The target is a DUF4351 domain-containing protein from Nocardia, possibly just one domain of it: MASPTYRDDWVDGLLDQGRAEGEARGEAKMLLRALVARGFVVSDDLRTRILSTSDTEQLEAWMDKAAVADSLDVVFGD

The starting design is a 78-residue minibinder: MSEEEELEELKEKVAEKIVEYIQEETNKMARFAYRLASSRKGRGLRVEKLEDLFEDSFEDYVESVREAIKKIFEELED

Predicted structure:
């Protein structure tokens, strides 16, 4: 494109993408650290699942459960 | 007045929105840490341990967001 347009919609899209990626990475790391700090043993498979999750709604749902859960099955199971 | 000035104003507006996004995410993480400290299940997560965990996770989060934003600006400039 010879003259890119800095339109609000296009910029908002780029910002939203960057925000979502950053939020997902930060929330995944915080969740993982919290689980370890609570004394859970986090398998390599679960660690990979958490760190590769990009859906922040899913991550935040897991975080809500992780704050009070007695087991990993309660957080990541059914 | 100039195209350079318009681009700089756009960059500053984008930076301000990114700071707002970081602040919102920091508040989410702080609420999560508070829930961990408040639940009886978080006995091994004393306030001072949670502060250390939060600070480490926050630094990682900010760097992740900054790198994602940096990639977006690099794509704008080619």
């Amino acid at each position: 494109m010879a003259s890119p347009t800095y339109r609000d919609d296009w910029v908002d899209g780029l910002l939203d993408q960057g925000r979502a990626e950053g939020e997902a990475r930060g929330e995944a790391k915080m969740l993982l650290r919290a689980l370890v700090a609570r004394g859970f043993v986090v398998s390599d498979d679960l660690r990979t699942r958490i760190l590769s999750t990009s859906d922040t709604e899913q991550l935040e749902a897991w975080m809500d459960k992780a704050a009070v859960a007695d087991s990993l099955d309660v957080v990541f199971g059914d | 007045m100039s195209e350079e000035e318009e681009l700089e104003e756009l960059k500053e507006k984008v930076a301000e929105k990114i700071v707002e996004y970081i602040q919102e995410e920091t508040n989410k993480m702080a609420r999560f840490a508070y829930r961990l400290a408040s639940s009886r299940k978080g006995r091994g997560l004393r306030v001072e341990k949670l502060e250390d965990l939060f600070e480490d996770s926050f630094e990682d989060y900010v760097e992740s967001v900054r790198e994602a934003i940096k990639k977006i600006f690099e794509e704008l400039e080619d």

The target site is mostly helical. It runs from hydrophobic W10, V11, L14 and L15, past glycines G18, G22 and G26, to a patch around M30, A34 and A67, with charged residues along the edges. Every structure and outcome here is computed, with no experiment behind it. Each variant is compared with the parent sequence, meaning the best design so far.

Is the interaction with the target likely to be reinforced by M29N and R35Y? No, it is predicted to be undermined. In the binder's first helix, a hydrophobic methionine turns polar and a charged arginine turns aromatic. Neither this variant nor the starting design can be placed reliably on the target, so contacts offer no explanation.

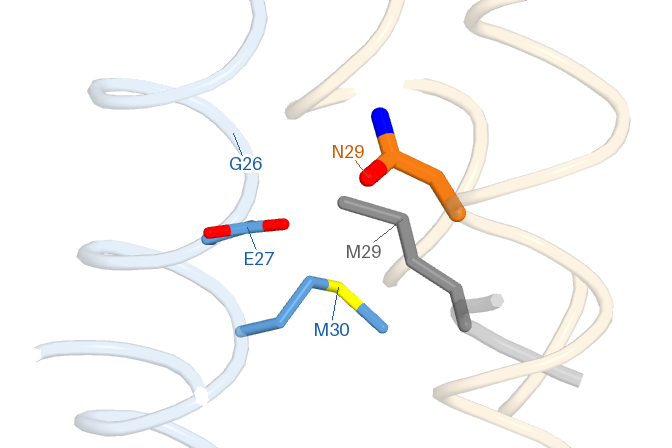
M29N beside target G26, E27 and M30, with the old side chain gray, the new one orange and target residues blue. Each close-up shows one of several predicted models, with close polar atoms joined by dashes; only those that persist from model to model count as bonds in the text.

Are K41Q and D52E substitutions I'd regret ordering? No, predicted binding improves, and both carry forward. The binder now takes up a defined position. Its loop residue Q41 rests against target R38 and V68, hydrogen bonding to the target's V68 backbone and D70. Binder E52, in the second helix, makes no lasting contact. That suggests the glutamine matters more, though neither is tested alone.

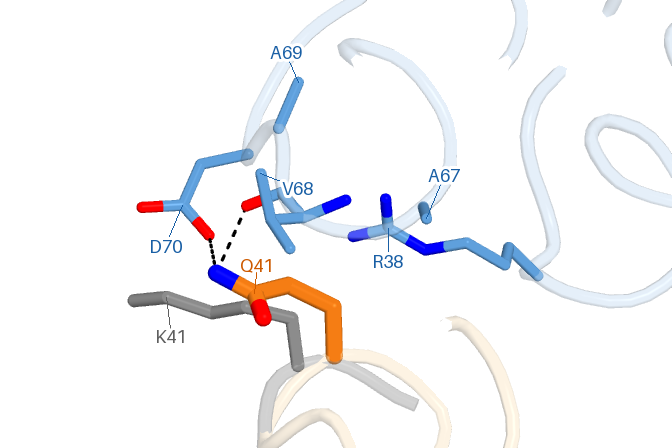
K41Q with target R38, V68 and D70.

Do M29S and Y61E affect how the binder binds? They seem to: modelled binding weakens sharply. In the parent sequence, M29 lies against target G26 and M30, and Y61 covers target G22 and E23. The variant has no dependable placement. Glycines leave a helix's backbone exposed, and a small serine and a charged glutamate may cover it poorly.

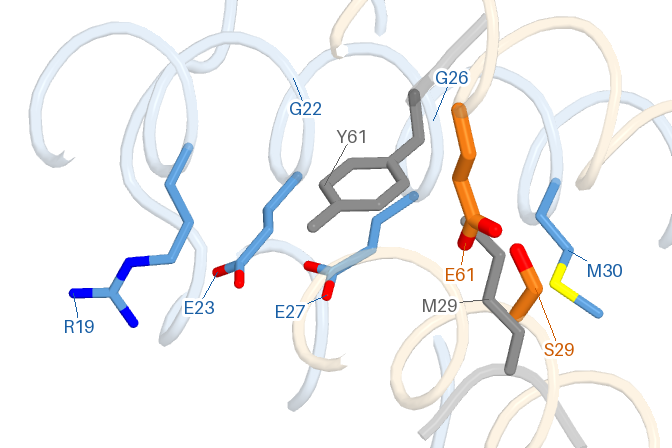
Y61E and M29S, overlaid on the parent's pose, with target G22, E23, G26 and M30.

Are D60Y and S64K likely to reinforce the interaction? No, the prediction is much worse, with no settled binding position. The parent's D60 forms a salt bridge with target K29, while its S64 grazes target G18, E21, G22 and R25. Removing an acid and adding a long, positive side chain near basic residues could bring both repulsion and crowding.

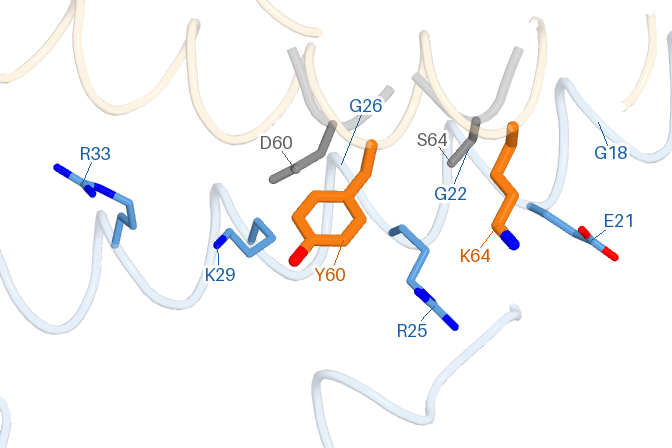
D60Y and S64K with target E21, G22, R25 and K29.

Would I regret ordering A33I? No, it improves predicted binding and joins the parent sequence. In the first helix, alanine only brushes target M30, whereas isoleucine packs against it. The added hydrophobic contact apparently outweighs a lost hydrogen bond from binder K13 to the backbone of target D8.

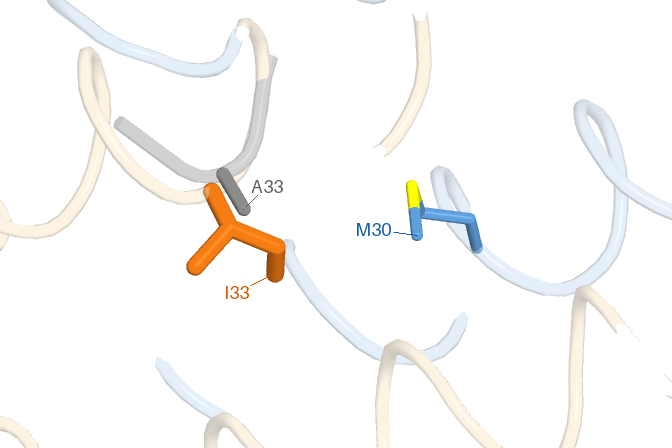
A33I beside target M30.

Do Y21W and M29L make a difference to binding? Apparently so: it is predicted to weaken. Tryptophan meets the same target residues as tyrosine, L15 and R19, while leucine keeps target M30 but loses G26. Binder V14 also loses target L15. Poorer packing may be the cost, even though binder S64 and E67 gain polar contacts with target R25.

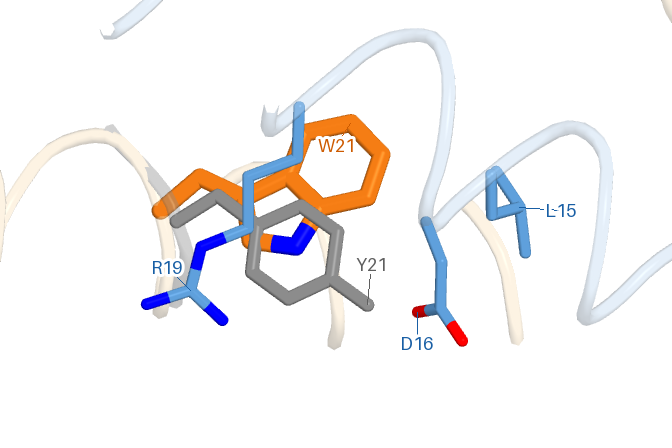
Y21W with target L15, D16 and R19.

Is K71R likely to strengthen the interaction? No, the prediction stays about the same, so the lysine remains. It has no steady partner in the parent sequence, while arginine reaches from the second helix to form a salt bridge with target E21. Meanwhile, binder M29 loses target G26. The changes may cancel, or the bridge may be worth little in water.

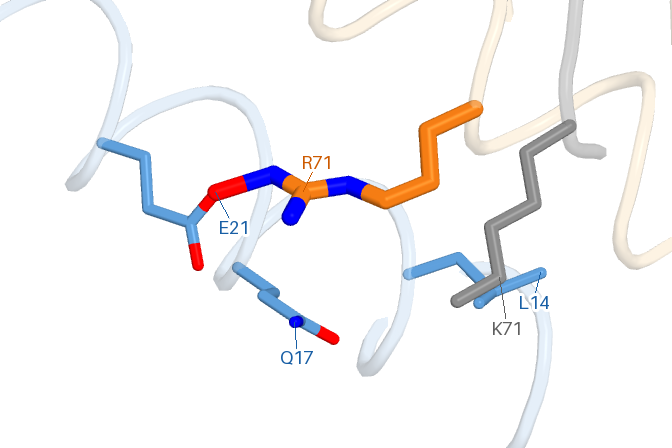
K71R with target L14, Q17 and E21.

Would I be sorry to have ordered F32H and F54W? Probably; computed binding gets far worse, and the binder no longer docks convincingly. The parent's F32 nestles among target M30, A34, M63 and A67, while its F54 only skims target M30. Polar histidine plausibly suits that hydrophobic patch badly, although the bulky tryptophan could share the blame.

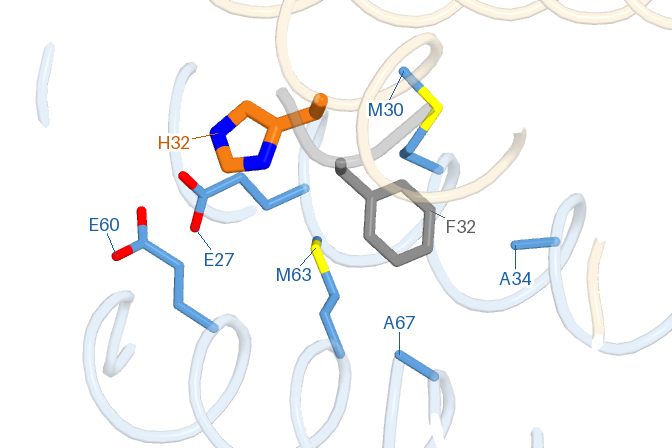
F32H among target M30, A34, M63 and A67.

Does L45W affect binding? It seems to: predicted binding weakens. This loop leucine touches target A37, and tryptophan adds target R38. Despite gains elsewhere, binder S39 and Q41 lose their hydrogen bonds to the backbone of target A67 and V68, and Q41 stops packing against that valine. The large ring may shift the loop out of place.

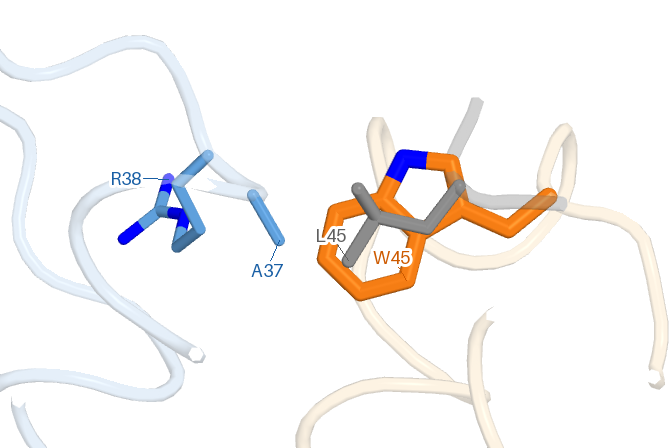
L45W beside target A37 and R38.

Is the interaction likely to be reinforced by Q41F? No, it is predicted to be badly undermined. Phenylalanine keeps glutamine's contact with target R38 and V68 and also lies against A69 and D70, but its ring cannot supply the hydrogen bonds to the V68 backbone and D70. This single substitution suggests that those bonds are worth more here than extra packing.

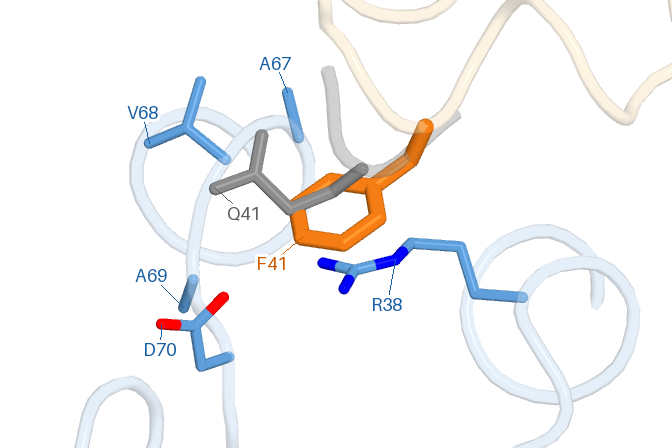
Q41F with target R38, V68, A69 and D70.

Are L36I and D60S an order I'd regret? Probably; expected binding falls steeply, and the binder's placement becomes uncertain. The parent's L36 sits against target R38 and A67, and its D60 against target K29. Isoleucine branches closer to the backbone and may fit poorly, while serine gives up a negative charge beside a lysine. Either could be responsible.

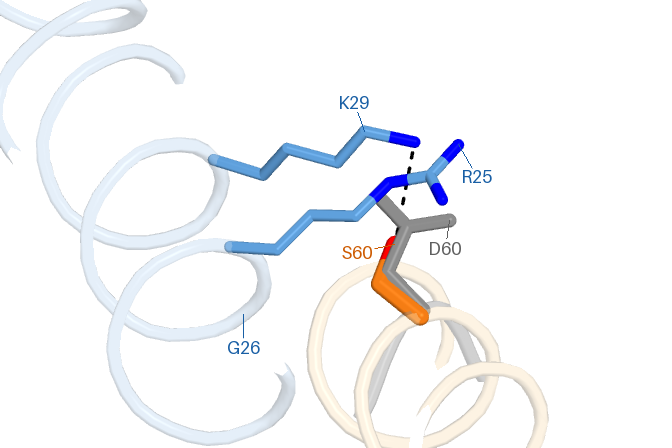
D60S with target R25, G26 and K29.

Do L53S and I72L alter binding? They appear to: it is much weaker in the model. Binder L53 touches target R33 and A34, but serine keeps only R33. At binder position 72, leucine retains target L14 and trades L15 for W10 and V11. Binder K49 also loses target A37. Lost hydrophobic coverage may outweigh gains such as a salt bridge from binder K17 to target D12.

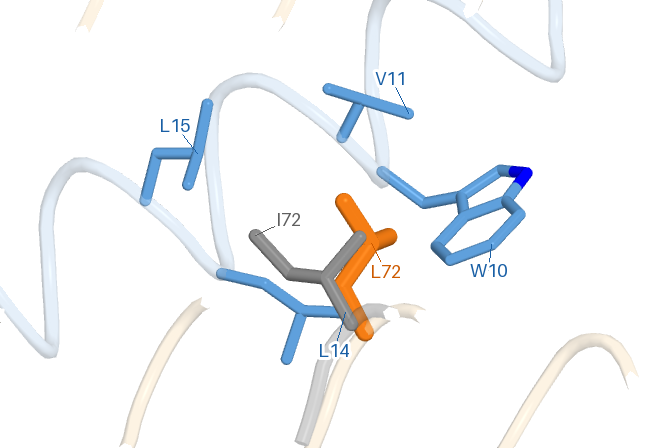
I72L with target W10, V11, L14 and L15.

Are R40E and A68T likely to reinforce the interaction? Yes, predicted binding improves, and both enter the parent sequence. The loop's R40 forms a salt bridge with target D70, whereas glutamate finds no stable partner. In the second helix, threonine sits against target G18 just as alanine does. It may fill that space better, but the contacts do not explain the gain.

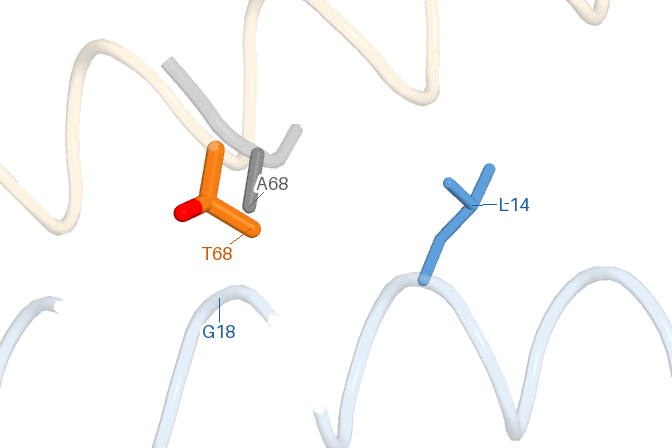
A68T beside target L14 and G18.

Would I regret ordering L10A and L36F? Probably; modelled binding gets much worse, with no trustworthy arrangement of the complex. The parent's L10 contacts target R7, D8 and V11, and its L36 contacts target R38 and A67. Alanine may leave a gap while phenylalanine crowds its neighbors, though their effects cannot be separated.

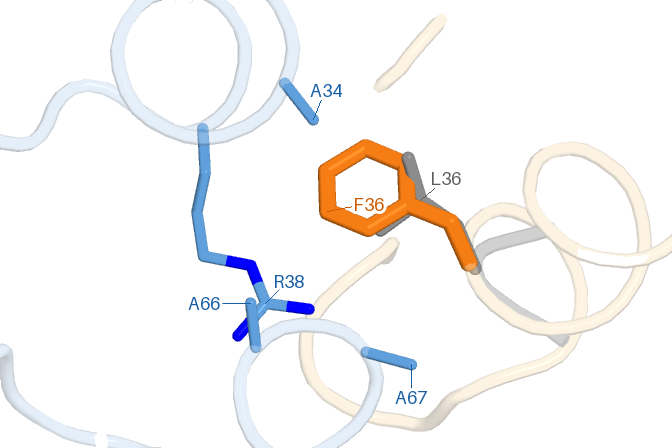
L36F with target A34, R38 and A67.

Does E25Q change how the binder binds? It seems to: computed binding weakens. Binder E25 sits near the like charges of target E23, E27 and E60, so neutralizing it looks attractive. But it also packs against target E23 and E27, and glutamine keeps only E23. Binder R35 and S64 lose packing too, which may cost more than a new salt bridge from binder D56 to target R33 repays.

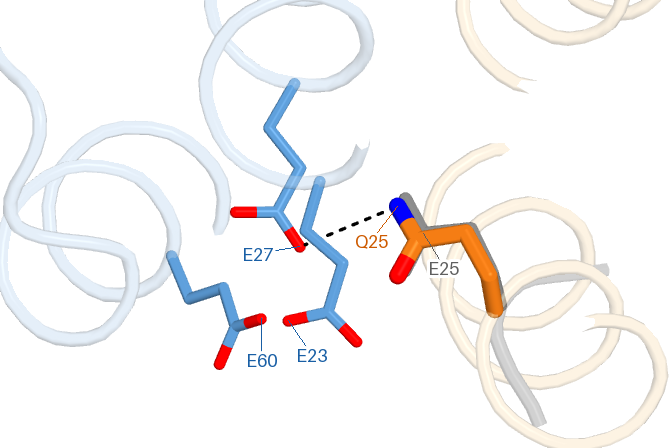
E25Q with target E23, E27 and E60.

Is S64V likely to strengthen the interaction? Yes, it is predicted to, and the substitution is kept. Serine touches target G22 and hydrogen bonds to its backbone. Valine gives up that bond but packs across target E21, G22 and R25, while binder R35 loses contact with target A67. A compact nonpolar group seems to suit this shallow surface, where the earlier lysine may be too long or too positive.

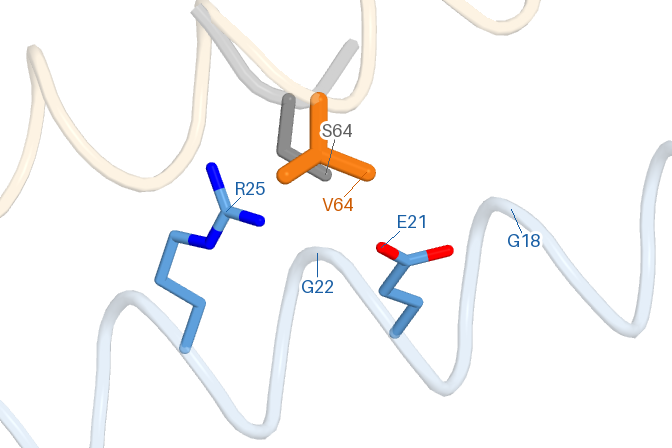
S64V with target G18, E21, G22 and R25.

The best design overall carries A33I, R40E, K41Q, D52E, S64V and A68T, and has a confidently modelled interface with far better predicted binding than the start: MSEEEELEELKEKVAEKIVEYIQEETNKMARFIYRLASSEQGRGLRVEKLEELFEDSFEDYVEVVRETIKKIFEELED

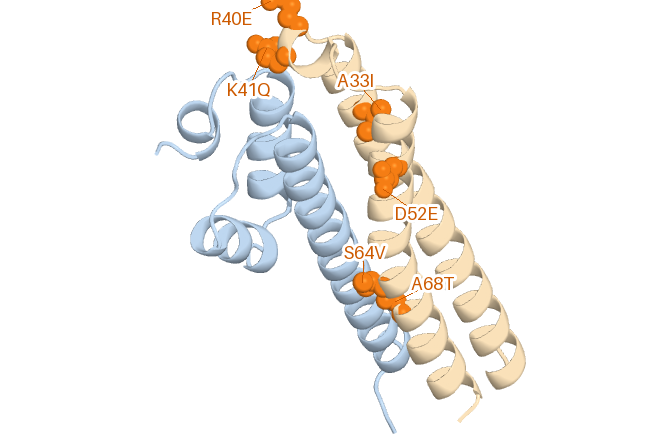
The final complex, with the target pale blue, the binder pale orange and side chains that differ from the start as orange spheres.

For this target, the predictions favor close hydrophobic packing around its M30, A34 and A67, supplied by binder M29, F32, I33, L36 and L53. They favor covering the target's glycines with compact V64 and T68 and the flat ring of Y61. Binder L10, Y21, I72 and L76 extend the interface over the target's R7 to L15 stretch. Among these packing residues, only I33 and V64 have support from single substitutions.

At the edges, the predictions favor polar side chains: binder S39 and Q41 to hydrogen bond with the target backbone, acidic D60 near the target's K29 and R33, and E25 despite its acidic neighbors. They argue against large aromatics at binder loop positions 41 and 45 and, less directly, against shrinking the packing residues or making them polar. Touching more of the target is not enough if it costs the loop its hydrogen bonds.